Scientist: Which surface does this antibody Fv cover on its target, the sulfurtransferase complex subunit TusB from Candidatus Lokiarchaeota?

Colleague: A patch of strands, loops and neighbouring helices that mixes charged and nonpolar side chains. Every structure and binding outcome here is computed, and none is measured.

Scientist: The target, possibly just one domain of the protein, reads: MQEKKKIVYLYGFSHTNDAKFDILFEIIQEHSQLNIDMIIIFLHDGVIGTSKRTLTTEKLRNLLNLPISVYALIPDIKARGMDPKTLNDKVKGIGYDQLVDVLVESEKIVSWM

The starting binder reads: VH: QVQLVQSGAEVKKPGASVKVSCKASGYSLSFFDNSWVRQAPGQGLEWMGVIRAGSSTKYAQKLQGRVTMTTDTSTSTAYMELRSLRSDDTAVYYCARDVNFSANVWGQGTTVTVSS VL: DIQMTQSPSSLSASVGDRVTITCRASEDDDIEASWYQQKPGKAPKLLIYANKYLWTGVPSRFSGSGSGTDFTLTISSLQPEDFATYYCQQLRLPLTFGQGTKLEIK

Predicted structure:
């Protein structure tokens, strides 16, 4: 019997939409106390603000301090004129192949897009 | 039931290499970082480096050029190889799973003794 | 590399005491720290991550704080099982540990 679950959150909204981001943060914070492995993948506009060349918002900084794995989709970064090499150290860039691998290996996928 | 099980103790001569394995269960090495920490007898913890899931490695500066960290996702095993061993490399070597640079699961440790 | 200086190096205290252990970073006021407990012959255990967040299963008598270059671990009421060595670790690559604080129970 599996004792630990893995949940993937796909987040595609700008972080300046405080309501959605706040809800996501609270859900992840609660589940991080429940022995659940969680992965967040920023895509679409969700990649905005993940560069260390811009000020990291307090809300993003708090999320990045939770015990979770955080990714950003490289094609979406490039499509917005951002450089994947400047990602925050706590954010890992992934391509489409890696995105598919994460989704296939996940027990639950929650989309906020 | 996240667990890391390391290979057994090793005795090596100066100038040799050692490769320690760390078998992971309960999570995917593809999506979580794996780090290595050593502790010489009677000494504190020394961070050796991290292999970032799907990305580059970062090593402690004093070990740069002598250490290689790899993963094999098909066997769910992380490896740390330390080359050109010296007597001051005698230590217990730990692997760990990191989340945002904090090691939340640790292996049991592998004692490496370097002596002539 | 950022150096972490822990103080004190050793400390004796009685059960029920409030204990504070500190770390100071050599530079950069934009760093965070985590805290680990290690008992003899055992791997370390994560206590506090990112300055102040309690790791799962860690008793609430443990707390952490930090800002700038100064970081603290506090045990509000020392228990016999808290006899151990404690390490801070700063979280900017390359990561570095403090030299440790040995806590002995009187």
């Amino acid at each position: 019997m599996q004792e630990k679950k893995k949940i993937v959150y796909l987040y595609g909204f700008s972080h300046t939409n405080d309501a959605k981001f706040d809800i996501l943060f609270e859900i992840i914070q609660e589940h991080s106390q429940l022995n659940i492995d969680m992965i967040i993948i920023f895509l679409h506009d969700g990649v905005i603000g993940t560069s260390k060349r811009t000020l990291t918002t307090e809300k993003l900084r708090n999320l990045l301090n939770l015990p979770i794995s955080v990714y950003a989709l490289i094609p979406d970064i490039k499509a917005r004129g951002m450089d994947p090499k400047t990602l925050n150290d706590k954010v890992k860039g992934i391509g489409y192949d890696q995105l598919v691998d994460v989704l296939v290996e996940s027990e639950k996928i929650v989309s906020w897009m | 039931q996240v667990q890391l099980v390391q290979s057994g103790a090793e005795v090596k001569k100066p100038g040799a290499s050692v490769k320690v394995s760390c078998k992971a269960s309960g999570y995917s090495l593809s999506f979580f970082d794996n780090s290595w920490v050593r502790q010489a007898p009677g000494q504190g913890l020394e961070w050796m480096g991290v292999i970032r899931a799907g990305s580059s490695t970062k090593y402690a500066q004093k070990l740069q050029g002598r250490v290689t960290m790899t993963t094999d996702t098909s066997t769910s095993t992380a490896y740390m190889e330390l080359r050109s061993l010296r007597s001051d490399d005698t230590a217990v070597y730990y692997c760990a799973r990191d989340v945002n640079f904090s090691a939340n699961v640790w292996g049991q440790g592998t004692t490496v003794t370097v002596s002539s | 590399d950022i150096q972490m200086t822990q103080s004190p190096s050793s400390l004796s205290a009685s059960v029920g005491d409030r204990v504070t252990i500190t770390c100071r970073a050599s530079e950069d006021d934009d760093i965070e720290a985590s805290w680990y407990q290690q008992k003899p012959g055992k791997a370390p255990k994560l206590l506090i991550y990112a300055n102040k967040y309690l790791w799962t299963g860690v008793p609430s008598r443990f707390s952490g704080s930090g800002s700038g270059t100064d970081f603290t671990l506090t045990i509000s009421s020392l228990q016999p099982e808290d006899f151990a060595t404690y390490y801070c670790q700063q979280l900017r690559l390359p990561l570095t540990f403090g030299q440790g604080t040995k806590l002995e129970i009187k």

Colleague: Binder residues take HC or LC for the heavy or light chain, and bare residue names belong to the target. Numbering runs sequentially along each chain, with no antibody scheme. Each trial builds on the best design so far, the reference, and is compared with it.

Scientist: Does the LC Y49→F variant bind more tightly than the starting design?

Colleague: No, predicted binding is essentially unchanged. This framework tyrosine rests against N65, L66 and P67. Phenylalanine drops the hydroxyl and the N65 contact but keeps the other two, so the ring seems to be what counts. The reference stays.

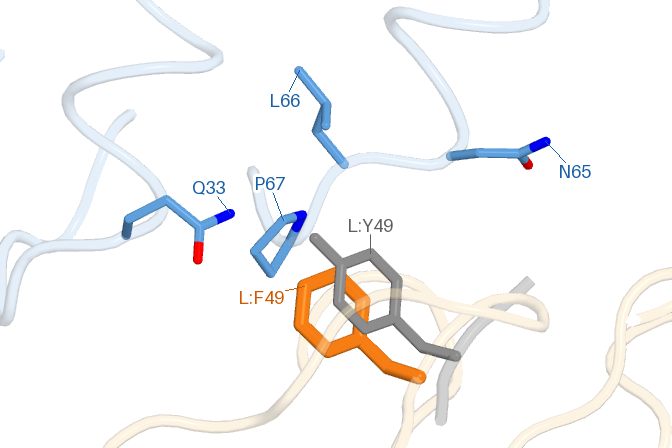
LC Y49→F beside target Q33, N65, L66 and P67, with the old side chain gray, the new one orange and target residues blue. Dashes in these pictures mark polar contacts in a single prediction; the text goes by what most predictions agree on, which may be fewer bonds.

Scientist: Would LC L54→S tighten or loosen the grip on the target?

Colleague: Neither, the prediction suggests. The leucine in CDR-L2 only grazes Q33, and the smaller, polar serine makes no lasting contact. There is apparently little to lose at this edge, and the swap is not kept.

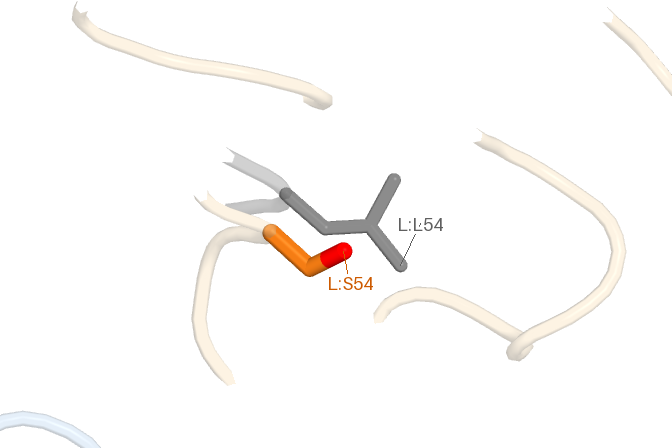
LC L54→S, with no target residue near enough to draw.

Scientist: Does HC D33→P make this a better binder?

Colleague: No, a far worse one by prediction. The CDR-H1 aspartate forms a salt bridge with K92, and with proline the model cannot place the binder reliably. Proline removes the charge and also restricts the backbone, so either could be responsible. The aspartate stays.

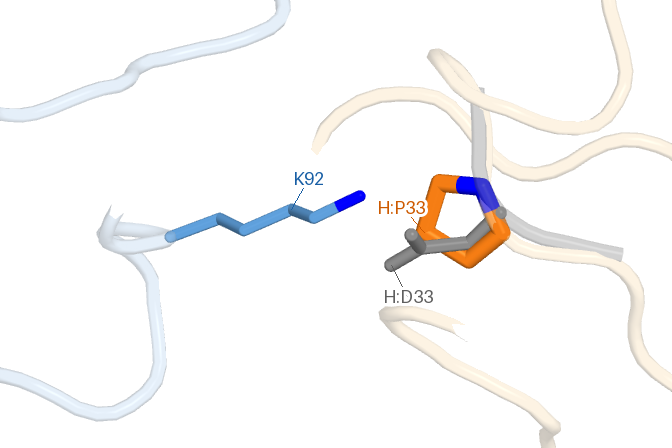
HC D33→P with target K92.

Scientist: With HC V99→H, is binding tightened or loosened?

Colleague: Greatly loosened, by the look of the prediction. The valine in CDR-H3 nestles against P67 and I68, while the histidine variant has no dependable docking. A larger, polar ring probably fits poorly where a compact hydrocarbon sits, so valine remains.

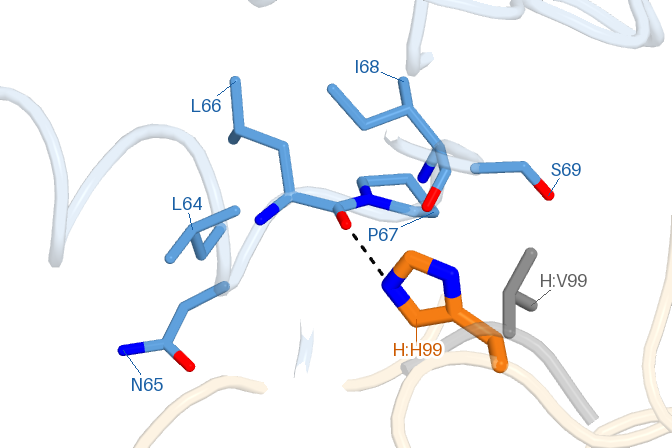
HC V99→H along the target stretch from L64 to S69.

Scientist: Is HC N100→L bad news for binding?

Colleague: Yes, very bad news in the model. This CDR-H3 asparagine hydrogen-bonds to the backbone of L64, L66 and I68. Leucine is similar in size but its side chain cannot make those bonds, and no trustworthy arrangement emerges. I infer that the exposed backbone needs a polar partner. The swap is dropped.

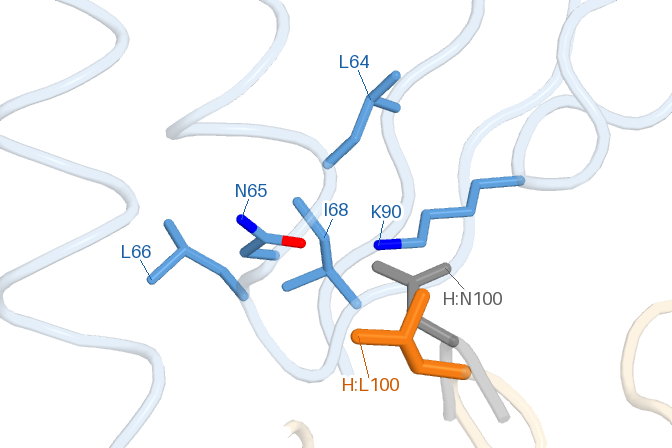
HC N100→L near target L64, N65, L66, I68 and K90.

Scientist: Does the LC E32→G variant bind more tightly than the reference?

Colleague: No, predicted binding is weaker. The CDR-L1 glutamate hydrogen-bonds to N65 and pairs its charge with K90. Glycine has no side chain for either job and may also make the loop floppier. The binder's position becomes uncertain, and glutamate is retained.

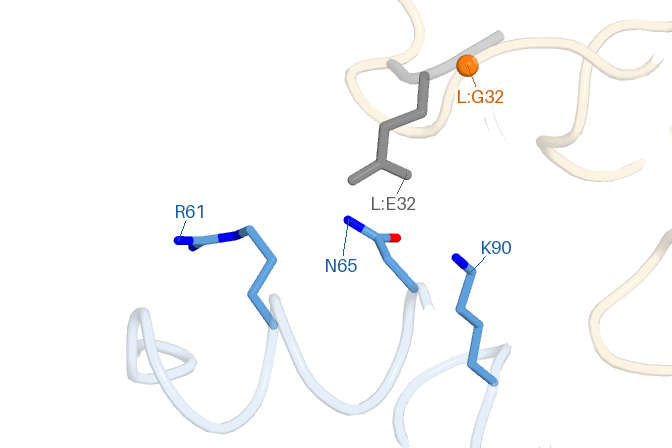
LC E32→G with target R61, N65 and K90.

Scientist: Would HC N100→M + LC W55→L tighten or loosen the grip?

Colleague: Loosen it sharply, as computed, so neither is kept. Methionine, like leucine, lacks the amide that bonds to the target backbone, and the CDR-L2 swap removes a broad ring lying against P67. The complex is left poorly defined. Losing the asparagine could be enough, given the earlier trial, but the two effects cannot be separated.

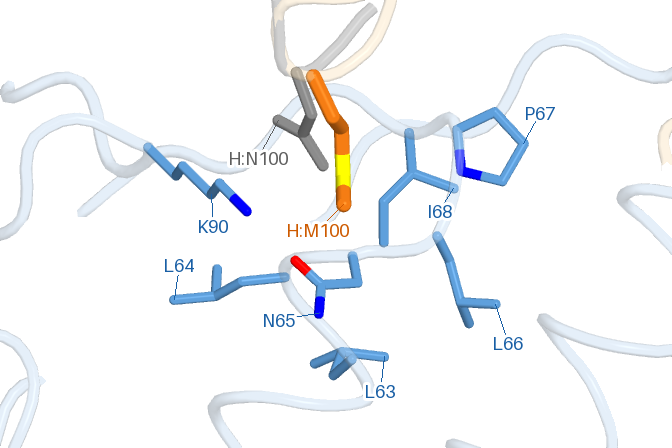
HC N100→M, with the variant laid onto the earlier design's pose, near target L63 to I68 and K90.

Scientist: Does HC S30→K make this a better binder?

Colleague: Yes, it is predicted to. The CDR-H1 serine just brushes Y71, whereas lysine reaches D101 and E105 and forms salt bridges with both. A long, positive side chain plausibly suits this acidic helix face. This becomes the reference.

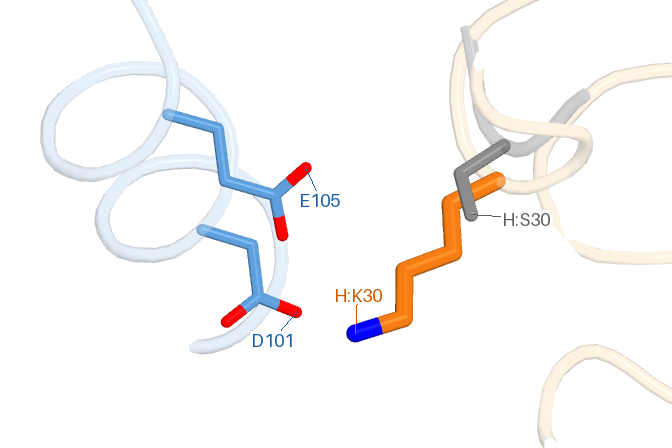
HC S30→K with target D101 and E105.

Scientist: With HC F101→G + LC E32→D, is binding tightened or loosened?

Colleague: Much loosened, going by the model. The CDR-H3 phenylalanine lies against D89 and K90, and glycine removes that ring entirely. The glutamate touches N65 and bridges to K90, and aspartate keeps its charge with a shorter reach. No convincing complex results. Both swaps affect partners of K90, so neither can be blamed alone, and both are discarded.

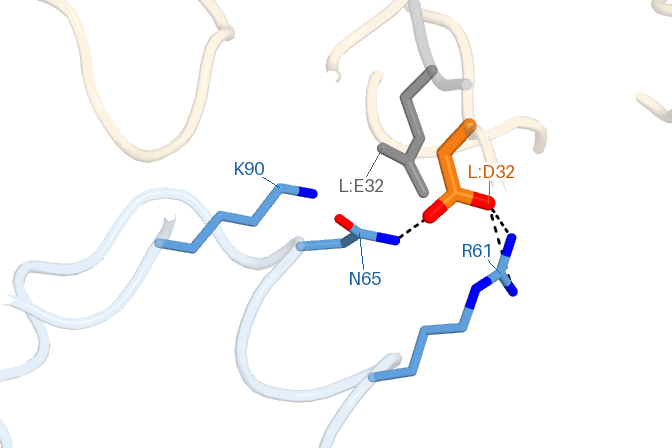
LC E32→D with target R61, N65 and K90.

Scientist: Is HC S28→P + LC E32→G bad news for binding?

Colleague: Yes, the predicted loss is large. The CDR-H1 serine, which initially hydrogen-bonds to E105, hardly meets it in this reference. Glycine again gives up N65 and the K90 salt bridge, and the docking is unresolved. The drop exceeds that for glycine alone, so proline may strain its loop, though the reference differs too. Neither swap carries forward.

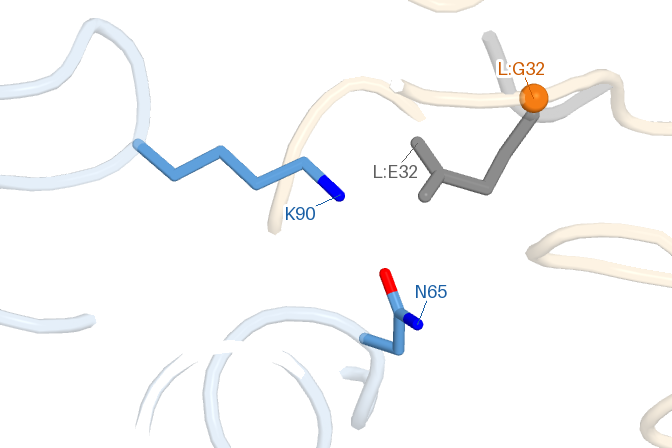
LC E32→G beside target N65 and K90.

Scientist: Does the HC R97→L variant bind more tightly than the reference?

Colleague: No, it is expected to bind far more weakly. The arginine at the base of CDR-H3 forms a salt bridge with D37 but also sits near the like-charged K4. Leucine removes both interactions, and the model finds no reliable fit. The bridge, or the arginine's support for the loop, seems to outweigh any repulsion, so arginine stays.

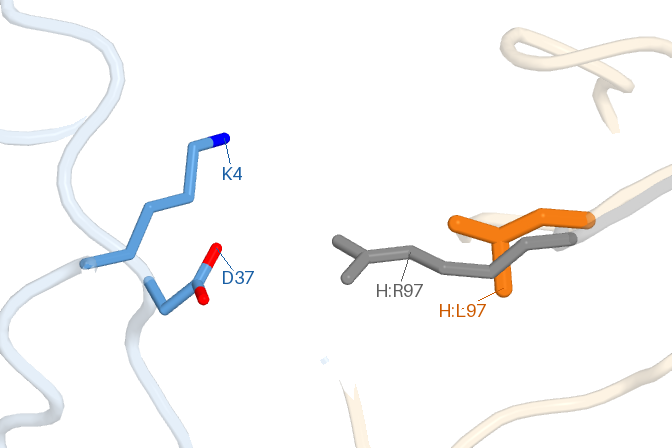
HC R97→L with target K4 and D37.

Scientist: Would HC G54→V tighten or loosen the grip?

Colleague: Likely neither, according to the prediction. Glycine in CDR-H2 scarcely reaches Q98, while valine settles against Y71, I94 and Q98. There is evidently room for a branched side chain, but the contacts don't explain why nothing is gained. The reference is unchanged.

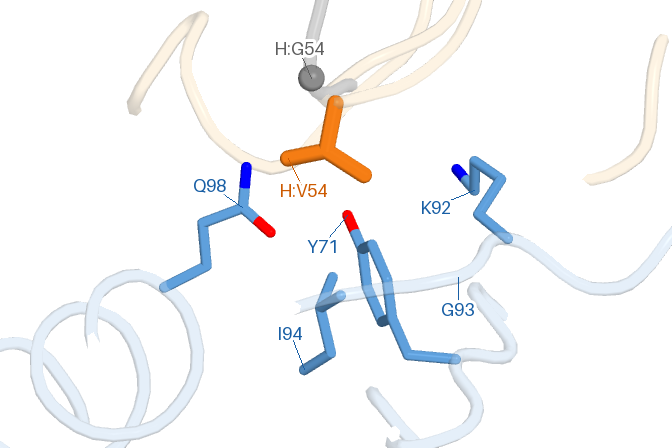
HC G54→V near target Y71, K92, G93, I94 and Q98.

Scientist: Does HC S102→I make this a better binder?

Colleague: Yes, in the model it does. The CDR-H3 serine has no persistent partner on the target. Isoleucine leans on P67, joining HC V99, LC Y49 and LC W55 around that proline. Covering more of its nonpolar ring probably accounts for the gain. This is the new reference, with HC K30 retained.

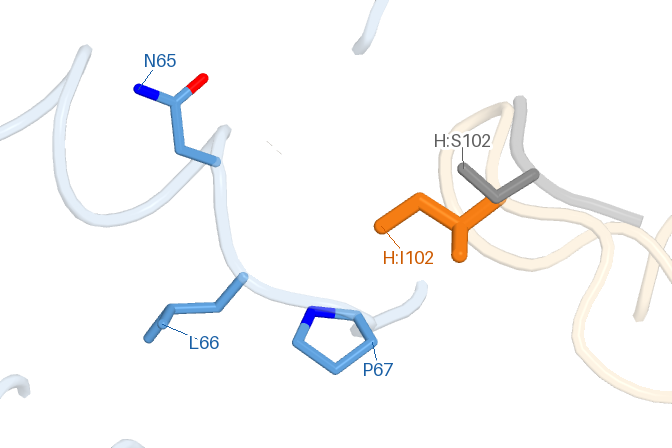
HC S102→I with target N65, L66 and P67.

Scientist: With HC Y27→I + HC R52→L, is binding tightened or loosened?

Colleague: Badly loosened, the prediction indicates. Either residue at HC 27, in CDR-H1, only skims D37. In CDR-H2, leucine still lies against K92 but loses the arginine's hydrogen bond to the D89 backbone. Elsewhere, the backbone of HC G26 loses its bond to K4, that of HC F31 loses its bond to Y71, and HC F32 leaves S69. CDR-H1 may have shifted, but I cannot assign that to one swap. Both are set aside.

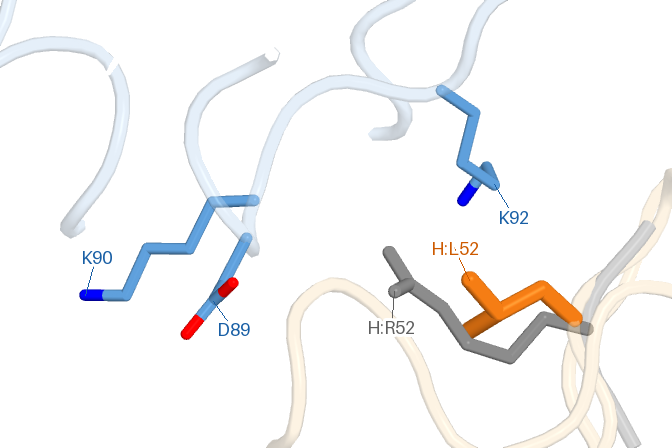
HC R52→L with target D89, K90 and K92.

Scientist: Is HC G54→T + LC D30→Y bad news for binding?

Colleague: No, it's good news as predicted, and both are kept. Glycine lightly touches G93, I94 and Q98, and threonine adds similarly faint contacts with Y71 and K92. In CDR-L1, tyrosine gives up the aspartate's salt bridge with R61 but lies against both R53 and R61. HC F31 also picks up contact with I39. Aromatic rings often sit well against arginine, which could help here, but no trial isolates either swap.

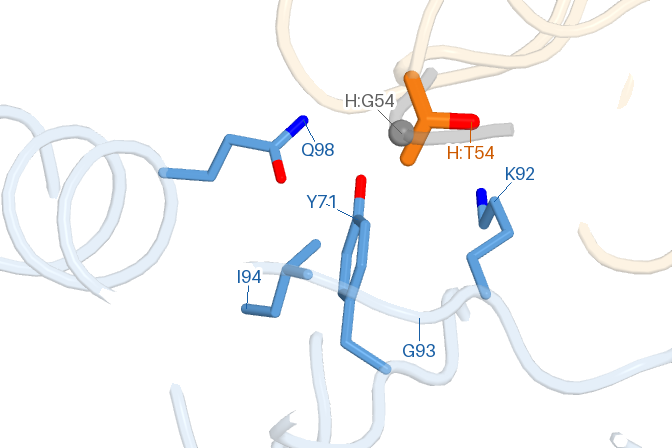
HC G54→T near target Y71, K92, G93, I94 and Q98.

Scientist: Which design comes out best overall?

Colleague: That last one, carrying HC S30→K + HC G54→T + HC S102→I + LC D30→Y. It is predicted to bind far better than the start, and its interface is modelled with confidence. It reads: VH: QVQLVQSGAEVKKPGASVKVSCKASGYSLKFFDNSWVRQAPGQGLEWMGVIRATSSTKYAQKLQGRVTMTTDTSTSTAYMELRSLRSDDTAVYYCARDVNFIANVWGQGTTVTVSS VL: DIQMTQSPSSLSASVGDRVTITCRASEDDYIEASWYQQKPGKAPKLLIYANKYLWTGVPSRFSGSGSGTDFTLTISSLQPEDFATYYCQQLRLPLTFGQGTKLEIK

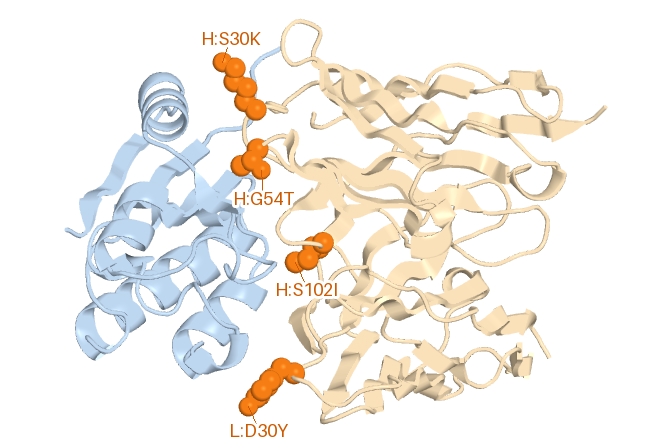
The whole final complex, with the target pale blue, the binder pale orange and the side chains that differ from the start as orange spheres.

Scientist: So what does this target want from a binder?

Colleague: The predictions favor nonpolar cover around P67, from a compact HC V99, a branched HC I102 and a ring at LC 49, with LC W55 alongside. The nearby backbone calls for the hydrogen-bonding amide of HC N100.

Around that, they favor matched charges: HC D33 for K92, HC R97 for D37, LC E32 for K90, and HC K30 for the acidic helix, where its bridge to E105 persists in the final design. HC F31 spreads across I39 and that helix, though no trial tests it. HC R52 and HC F101 look worth preserving, and HC T54 with LC Y30 is favored as a pair, but that evidence comes from combined swaps.

They argue against nonpolar replacements for HC N100 or HC R97, histidine at HC 99, proline at HC 33 and glycine at LC 32. The clearest predicted gains come from giving an underused serine a side chain that complements the target surface beside it.